Client: My target is pyrin domain-containing protein 1 from Crotalinae, possibly just one domain of it: MSVSVRDYIGKVLRDLTDDEFRRFKANLRDYQVGPGYENIPRGQLQNADALTVSDLLISYYCEDYAMEVASAVLMASNCMPQAQMLLGR

The starting design is a 94-residue minibinder: NDEEEERKKRVLELFLYVMEKSSKAVQAFLVRIYLKLKKKGIYGPEGIREILKEELPDENLTSFFTYRVAKKKVEEAKEEMRRRAKEFLELLSQ

Folding the sequences together gives this model.
């Protein structure tokens, strides 16, 4: 069985340093999501660990859009190696 | 097979190369295009050209960029996206 999108996003986000992860969450909060979606509230992201953030991404955006959002936010956060890991899944 | 896996690797590497040179808004659009290609299993030049043709109409670019850049920057973002798509196809054909 292949690794789920949720588990894989969580794995990639755990590869970030604390500073990178903090930057990722800030950029995710401010990311311009498409019509019909809402940004994840600051209060839910503030103390979330990598697996929790992955859960939130899937809950708000479903698997396909969550992959798109996470990849774009990683790039916006200067986390290109992790963006490559995620896109190469 | 090894040829197919090498092609997949090259296509992702070319996308990353172009994305790294692009604005944040254009990066986001390029991510969308790549994930669409990956979901459809399309990695050949003709298939990629067809997907780009499908994604680059002015109406689609306007719809994407209206929510991602300031209103006065939308046309600039669309022109950048067109330039990056052309660059990508030229690199792919090498």
């Amino acid at each position: 069985m292949s690794v789920s999108v949720r588990d894989y996003i969580g794995k990639v986000l755990r590869d970030l340093t604390d500073d990178e992860f903090r930057r990722f969450k800030a950029n995710l909060r401010d990311y311009q999501v498409g019509p019909g979606y809402e940004n994840i509230p600051r209060g839910q992201l503030q103390n979330a660990d990598a697996l929790t953030v992955s859960d939130l991404l899937i809950s708000y955006y479903c698997e396909d859009y969550a992959m798109e959002v996470a990849s774009a936010v990683l790039m916006a956060s200067n986390c290109m190696p992790q963006a490559q890991m995620l896109l190469g899944r | 097979n090894d040829e197919e896996e090498e092609r997949k690797k090259r296509v992702l590497e070319l996308f990353l190369y172009v994305m790294e040179k692009s604005s944040k808004a254009v990066q986001a659009f390029l991510v969308r295009i790549y994930l669409k290609l990956k979901k459809k299993g399309i990695y050949g030049p003709e298939g990629i050209r067809e997907i780009l043709k499908e994604e680059l109409p002015d109406e689609n670019l306007t719809s994407f960029f209206t929510y991602r850049v300031a209103k006065k920057k939308v046309e600039e973002a669309k022109e950048e996206m067109r330039r990056r798509a052309k660059e990508f196809l030229e690199l792919l054909s090498q």

How does it sit?

Consultant: The structures and outcomes here all come from prediction, with no binding measured. Mainly through its first two helices, the binder covers the target's nonpolar Met67, Met75, Met80 and Leu87. Binder Arg32 and Lys39 form salt bridges with target Glu68 and Asp64, and binder Tyr67 rests on Pro35 in a target loop. Each round mutates the baseline, the best design so far.

Client: The first round has R32H and Y34I, in helix 2. Arg32 pairs with target Glu68, and Tyr34 lies against target Leu87. What do they do to predicted affinity?

Consultant: They reduce it, so the baseline stays. Both new residues keep their neighbors, but the salt bridge goes, and binder Val31 loses target Met75. Isoleucine may cover Leu87 less well than a ring, though either mutation could be responsible.

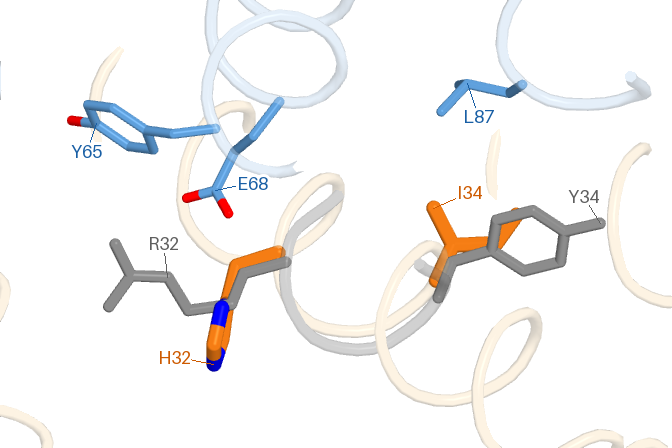
R32H and Y34I near target Tyr65, Glu68 and Leu87, with old side chains gray, new ones orange and target residues blue. Throughout, dashed lines are the polar contacts of just the one model drawn; a bond that most other predictions lack is treated as absent in the text.

Client: Next come L12V and K38R. Leu12, in helix 1, touches target Leu87; Lys38, in helix 2, hydrogen-bonds to the target backbone at Leu87 and Arg89. Weaker or stronger?

Consultant: Much weaker, by prediction, and both are dropped. Val12 has no steady contact, probably being too short. Arg38 adds a backbone bond to target Leu86, and binder Tyr34 gains one to Leu87, but Arg38 also brings positive charge close to Arg89.

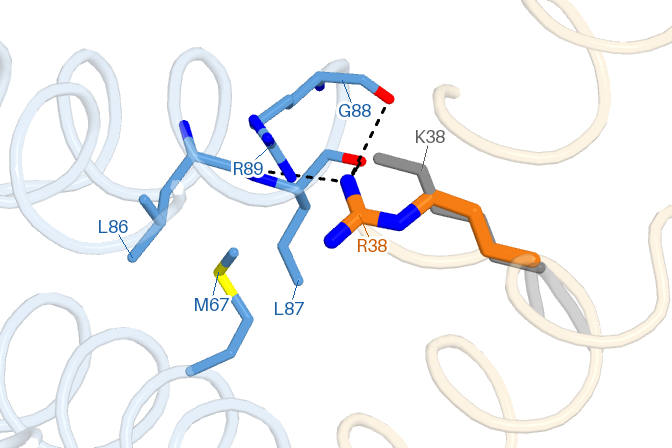
K38R beside target Leu86, Leu87 and Arg89.

Client: Give a verdict on L16M with S93A: tighter, looser or the same? Leu16, in helix 1, meets target Gln84; Ser93, in helix 5, has no steady contact.

Consultant: Tighter in the prediction, making this the new baseline. Met16 reaches target Met75 and Met80 as well as Gln84. Binder Leu12 gains Gln84, and Tyr67 gains target Gly34. Flexible methionine plausibly fits this nonpolar patch better. Ala93 makes no contact, though its share isn't isolated.

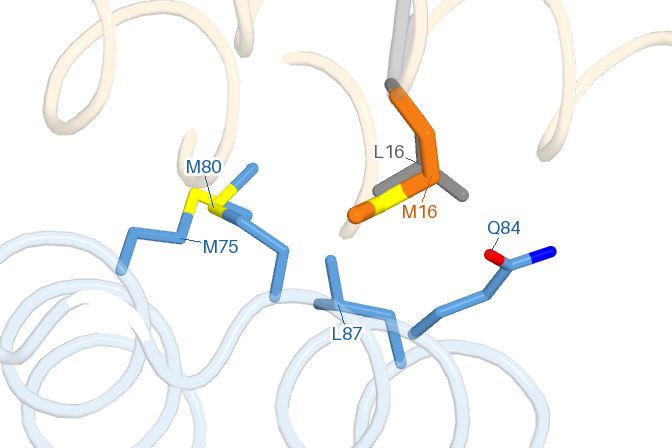
L16M among target Met75, Met80, Gln84 and Leu87.

Client: Say whether P45E with R68Q raises binding. Pro45, in helix 3, is off the interface, and loop residue Arg68 only grazes target Tyr31, Gln32 and Tyr65.

Consultant: It doesn't; predicted binding is about flat, and the baseline stands. Gln68 hydrogen-bonds to the backbone of target Gln32, while Glu45 touches nothing steadily. An exposed bond may gain little over bonding to water.

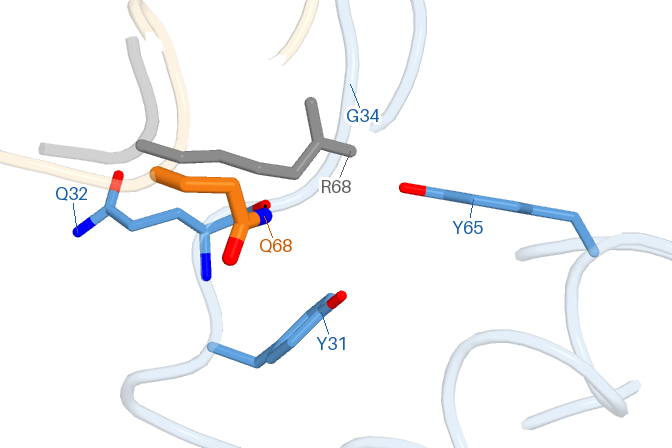
R68Q near target Tyr31, Gln32, Gly34 and Tyr65.

Client: Should I prioritize M19R with R32E? Met19, in helix 1, rests on target Met75, and Arg32 has its bridge to Glu68.

Consultant: No, deprioritize them; predicted binding falls sharply. The binder can't be placed with confidence, so new contacts are unknown. Putting charge against a methionine and facing one glutamate with another could both be costly.

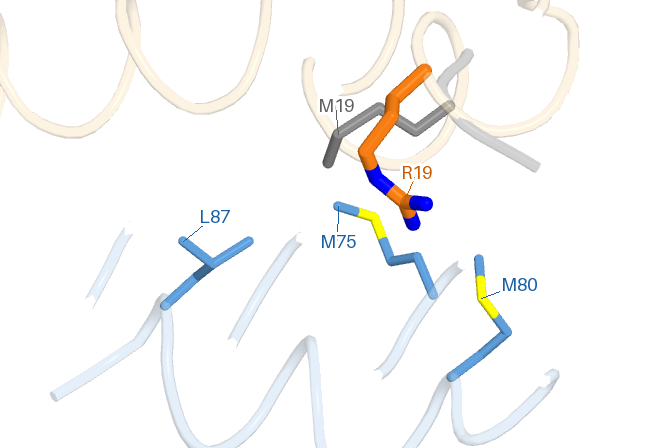
M19R with target Met75, Met80 and Leu87.

Client: What do L12I and K38R do to affinity? Leu12 now touches target Gln84 and Leu87, and Lys38 still holds the target's backbone.

Consultant: They reduce predicted affinity, so neither is kept. Ile12 retains only Leu87, and binder Tyr67 loses target Gly34. Arg38 bonds to the backbone of target Leu86 and Leu87, again close to Arg89. Repulsion could contribute to both K38R losses, but each also puts a beta-branched residue at position 12.

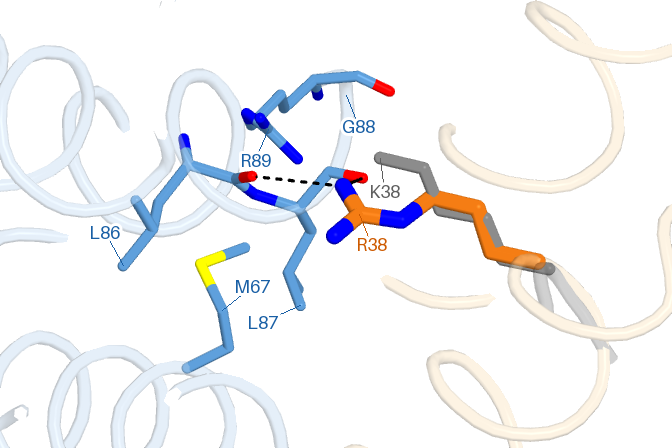
K38R near target Met67, Leu86, Leu87 and Arg89.

Client: Weaker or stronger with Q27F and K39R, both in helix 2? Gln27 lies against target Met75, and Lys39 pairs with target Asp64.

Consultant: Far weaker, the prediction says, with no reliable placement, so the baseline holds. Arginine preserves the charge, which makes me suspect that the bulky ring crowds the target helix, but that is only an inference.

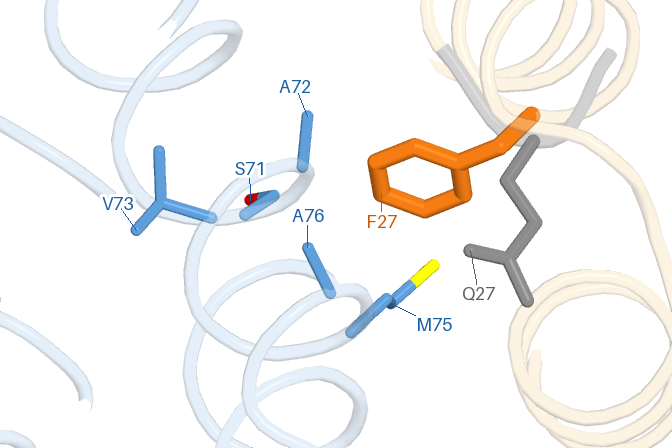
Q27F, with the variant laid onto the earlier design's pose, beside target Ser71, Ala72, Met75 and Ala76.

Client: Your verdict on M19A with Y34F? Met19 contacts target Met75, and Tyr34 contacts target Leu87.

Consultant: Predicted binding is tighter, and this becomes the baseline. Ala19 and Phe34 keep those partners, and binder Phe15 now reaches Leu87 too. The smaller alanine may let the helices settle closer, while phenylalanine offers leucine a ring without a polar hydroxyl. Neither can be credited alone.

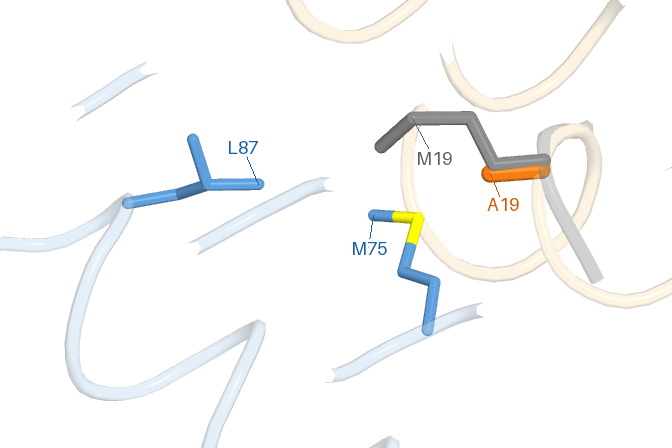
M19A with target Met75 and Leu87.

Client: Say whether F15I with R68F raises binding. Phe15, in helix 1, sits on target Leu87; in this baseline, Arg68 touches target Gln32 and bonds to its backbone.

Consultant: It doesn't; it lowers predicted binding, and both are set aside. Neither new residue holds a steady contact, and binder Glu20 loses target Met80. Binder Lys8 gains backbone bonds to target Gly88 and Arg89, apparently too little to offset the lost packing.

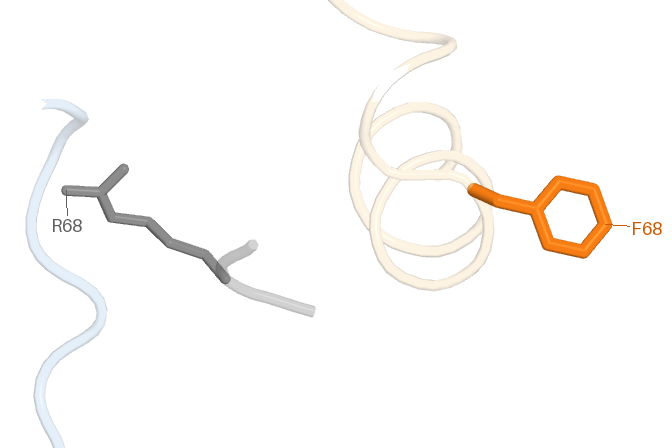
R68F, with the old binder laid onto the new pose and no target residue close enough to draw.

Client: Should I prioritize N1S with L91K? Asn1 starts the chain and Leu91 is in helix 5, neither in steady contact with the target.

Consultant: No particular reason to; predicted binding is essentially unchanged, and we keep the baseline. The replacements also stay off the interface, which probably explains it.

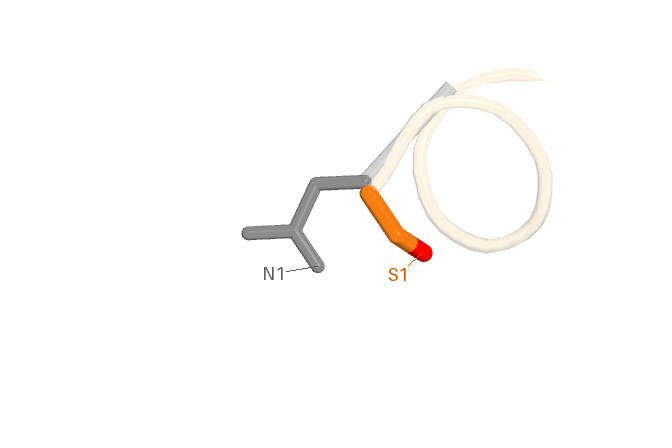
N1S, with no target residue close enough to draw.

Client: What do S23T and K40E do to affinity? Ser23 links the first two helices and Lys40 is in helix 2; neither steadily touches the target.

Consultant: They leave predicted affinity about where it is, so neither carries forward. Both positions remain out of contact. Binder Arg68 picks up a hydrogen bond to target Tyr31, without evident benefit.

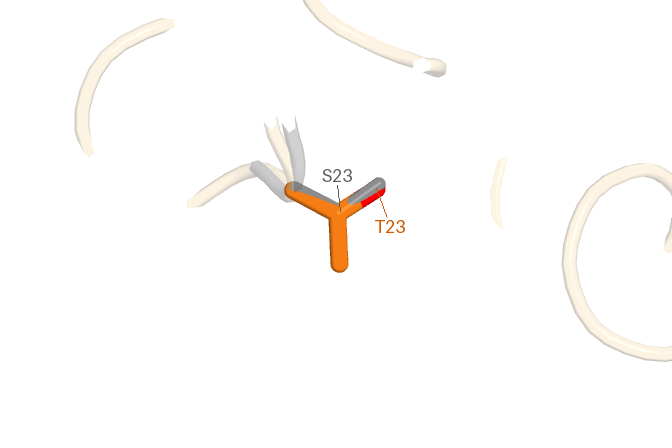
S23T, with no target residue near enough to show.

Client: Weaker or stronger with E20Y and Y67W? Glu20, in helix 1, leans on target Met80, and Tyr67 on target Pro35.

Consultant: Neither, by prediction, so the baseline remains. Tyr20 and Trp67 keep the same partners. These positions seem to have room for larger side chains, but the extra bulk finds nothing new to touch.

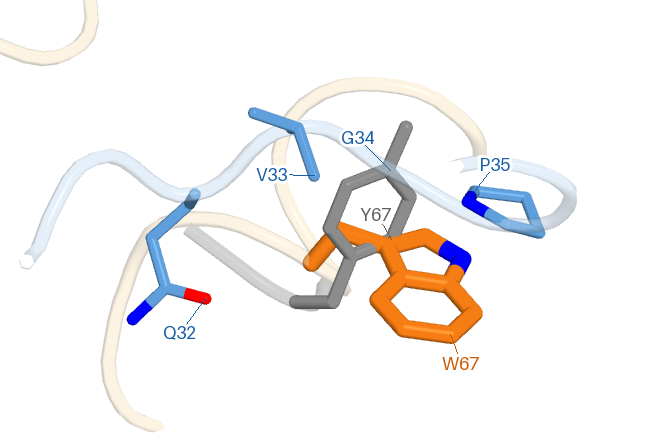
Y67W beside target Gln32, Val33, Gly34 and Pro35.

Client: Tighter, looser or the same with E13I and R32M? Glu13, in helix 1, just brushes target Gln84, while Arg32 both packs against and pairs with Glu68.

Consultant: About the same in the prediction, and they aren't adopted. Ile13 remains marginal, and binder Leu12 loses target Leu87. Met32 lies against Glu68 with no salt bridge, suggesting that a long neutral side chain can stand in for arginine.

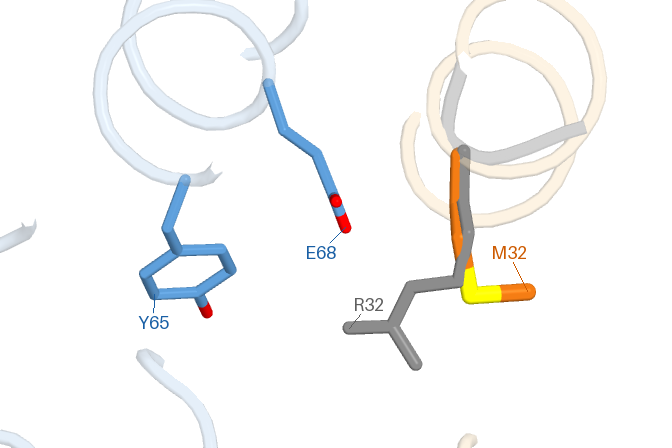
R32M near target Tyr65 and Glu68.

Client: Say whether R32Q with F34V raises binding. Arg32 bridges to target Glu68, and Phe34 covers target Leu87.

Consultant: It doesn't; predicted binding drops, and the baseline stays. Gln32 touches and hydrogen-bonds to Glu68, and Val34 still meets Leu87. Since the bridge seems dispensable, I suspect the missing ring, which would also fit the Y34I round. Both rounds change position 32, though.

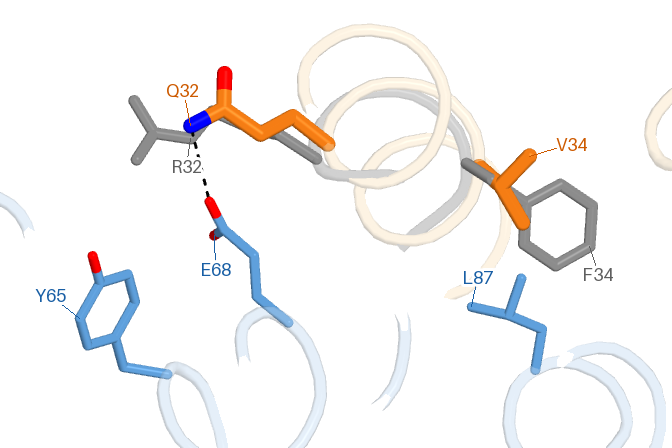
R32Q and F34V with target Tyr65, Glu68 and Leu87.

Client: Should I prioritize L12E with R32E? Leu12 rests on target Gln84 and Leu87, and Arg32 faces Glu68.

Consultant: No, deprioritize them; predicted binding falls steeply. Glu12 hydrogen-bonds to Gln84 but gives up Leu87, and Glu32 sits against the like-charged Glu68. Lost nonpolar cover and repulsion probably both matter.

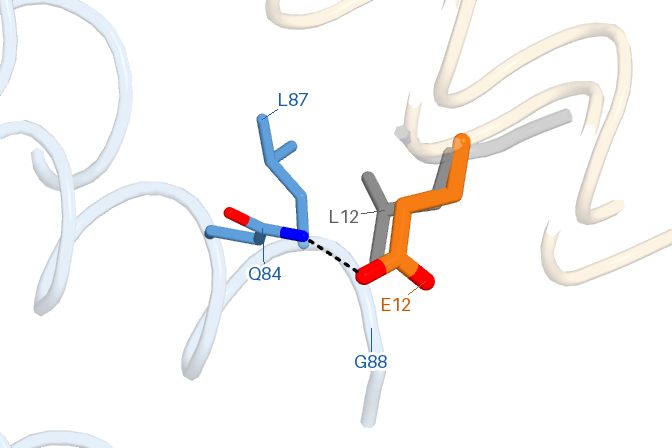
L12E near target Gln84, Leu87 and Gly88.

Client: What do L12H and P57S do to affinity? Leu12 has those same target neighbors, and Pro57 is in a loop off the interface.

Consultant: They leave predicted affinity roughly level, so the baseline stands. His12 keeps both contacts and bonds to Gln84's backbone, while Ser57 makes none. Binder Phe15 shifts from target Leu87 to Met75, and binder Val31 gains Leu87. Histidine seems to fill leucine's space adequately.

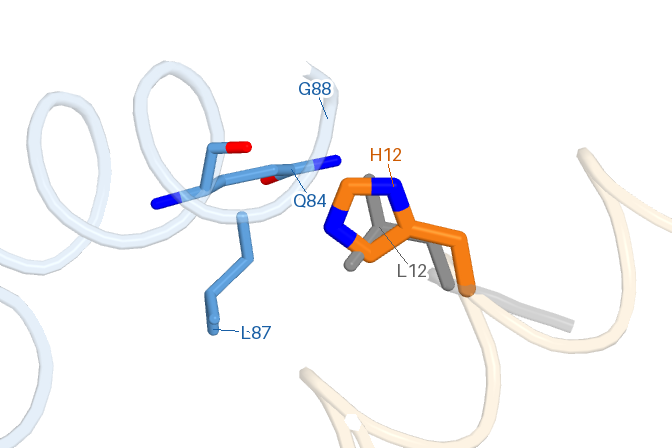
L12H beside target Gln84, Leu87 and Gly88.

Client: Which design comes out best overall?

Consultant: The one carrying L16M, S93A, M19A and Y34F. It is predicted to bind far better than the start, with a confidently modelled interface: NDEEEERKKRVLELFMYVAEKSSKAVQAFLVRIFLKLKKKGIYGPEGIREILKEELPDENLTSFFTYRVAKKKVEEAKEEMRRRAKEFLELLAQ

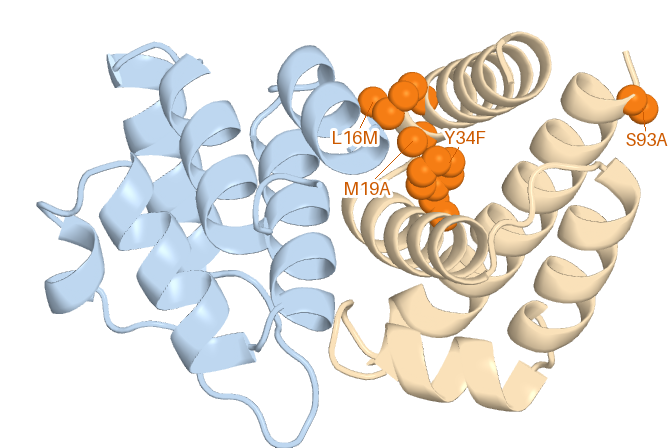
The whole final complex, with the target pale blue, the binder pale orange and side chains that differ from the start as orange spheres.

Client: So what does this target want from a binder?

Consultant: The predictions favor close nonpolar packing over target Met75, Met80 and Leu87. On the binder, that means methionine at 16, a small residue such as alanine at 19, phenylalanine at 15 and 34, and leucine at 12, where histidine is tolerated. Val31 and Leu35 complete that surface but are never varied. Around it, the favored design keeps Gln27, Lys38 at the target's backbone, Lys39 by target Asp64, and Arg32 by target Glu68, though methionine also serves at 32. Binder positions 20 and 67 accept large rings without gain, and extra peripheral hydrogen bonds add little.

The predictions disfavor glutamate at binder 12 or 32, arginine at 19 or 38, a bulky ring at 27, and beta-branched residues at 12, 15 or 34. Because every mutation comes paired with another, each of these preferences is an inference.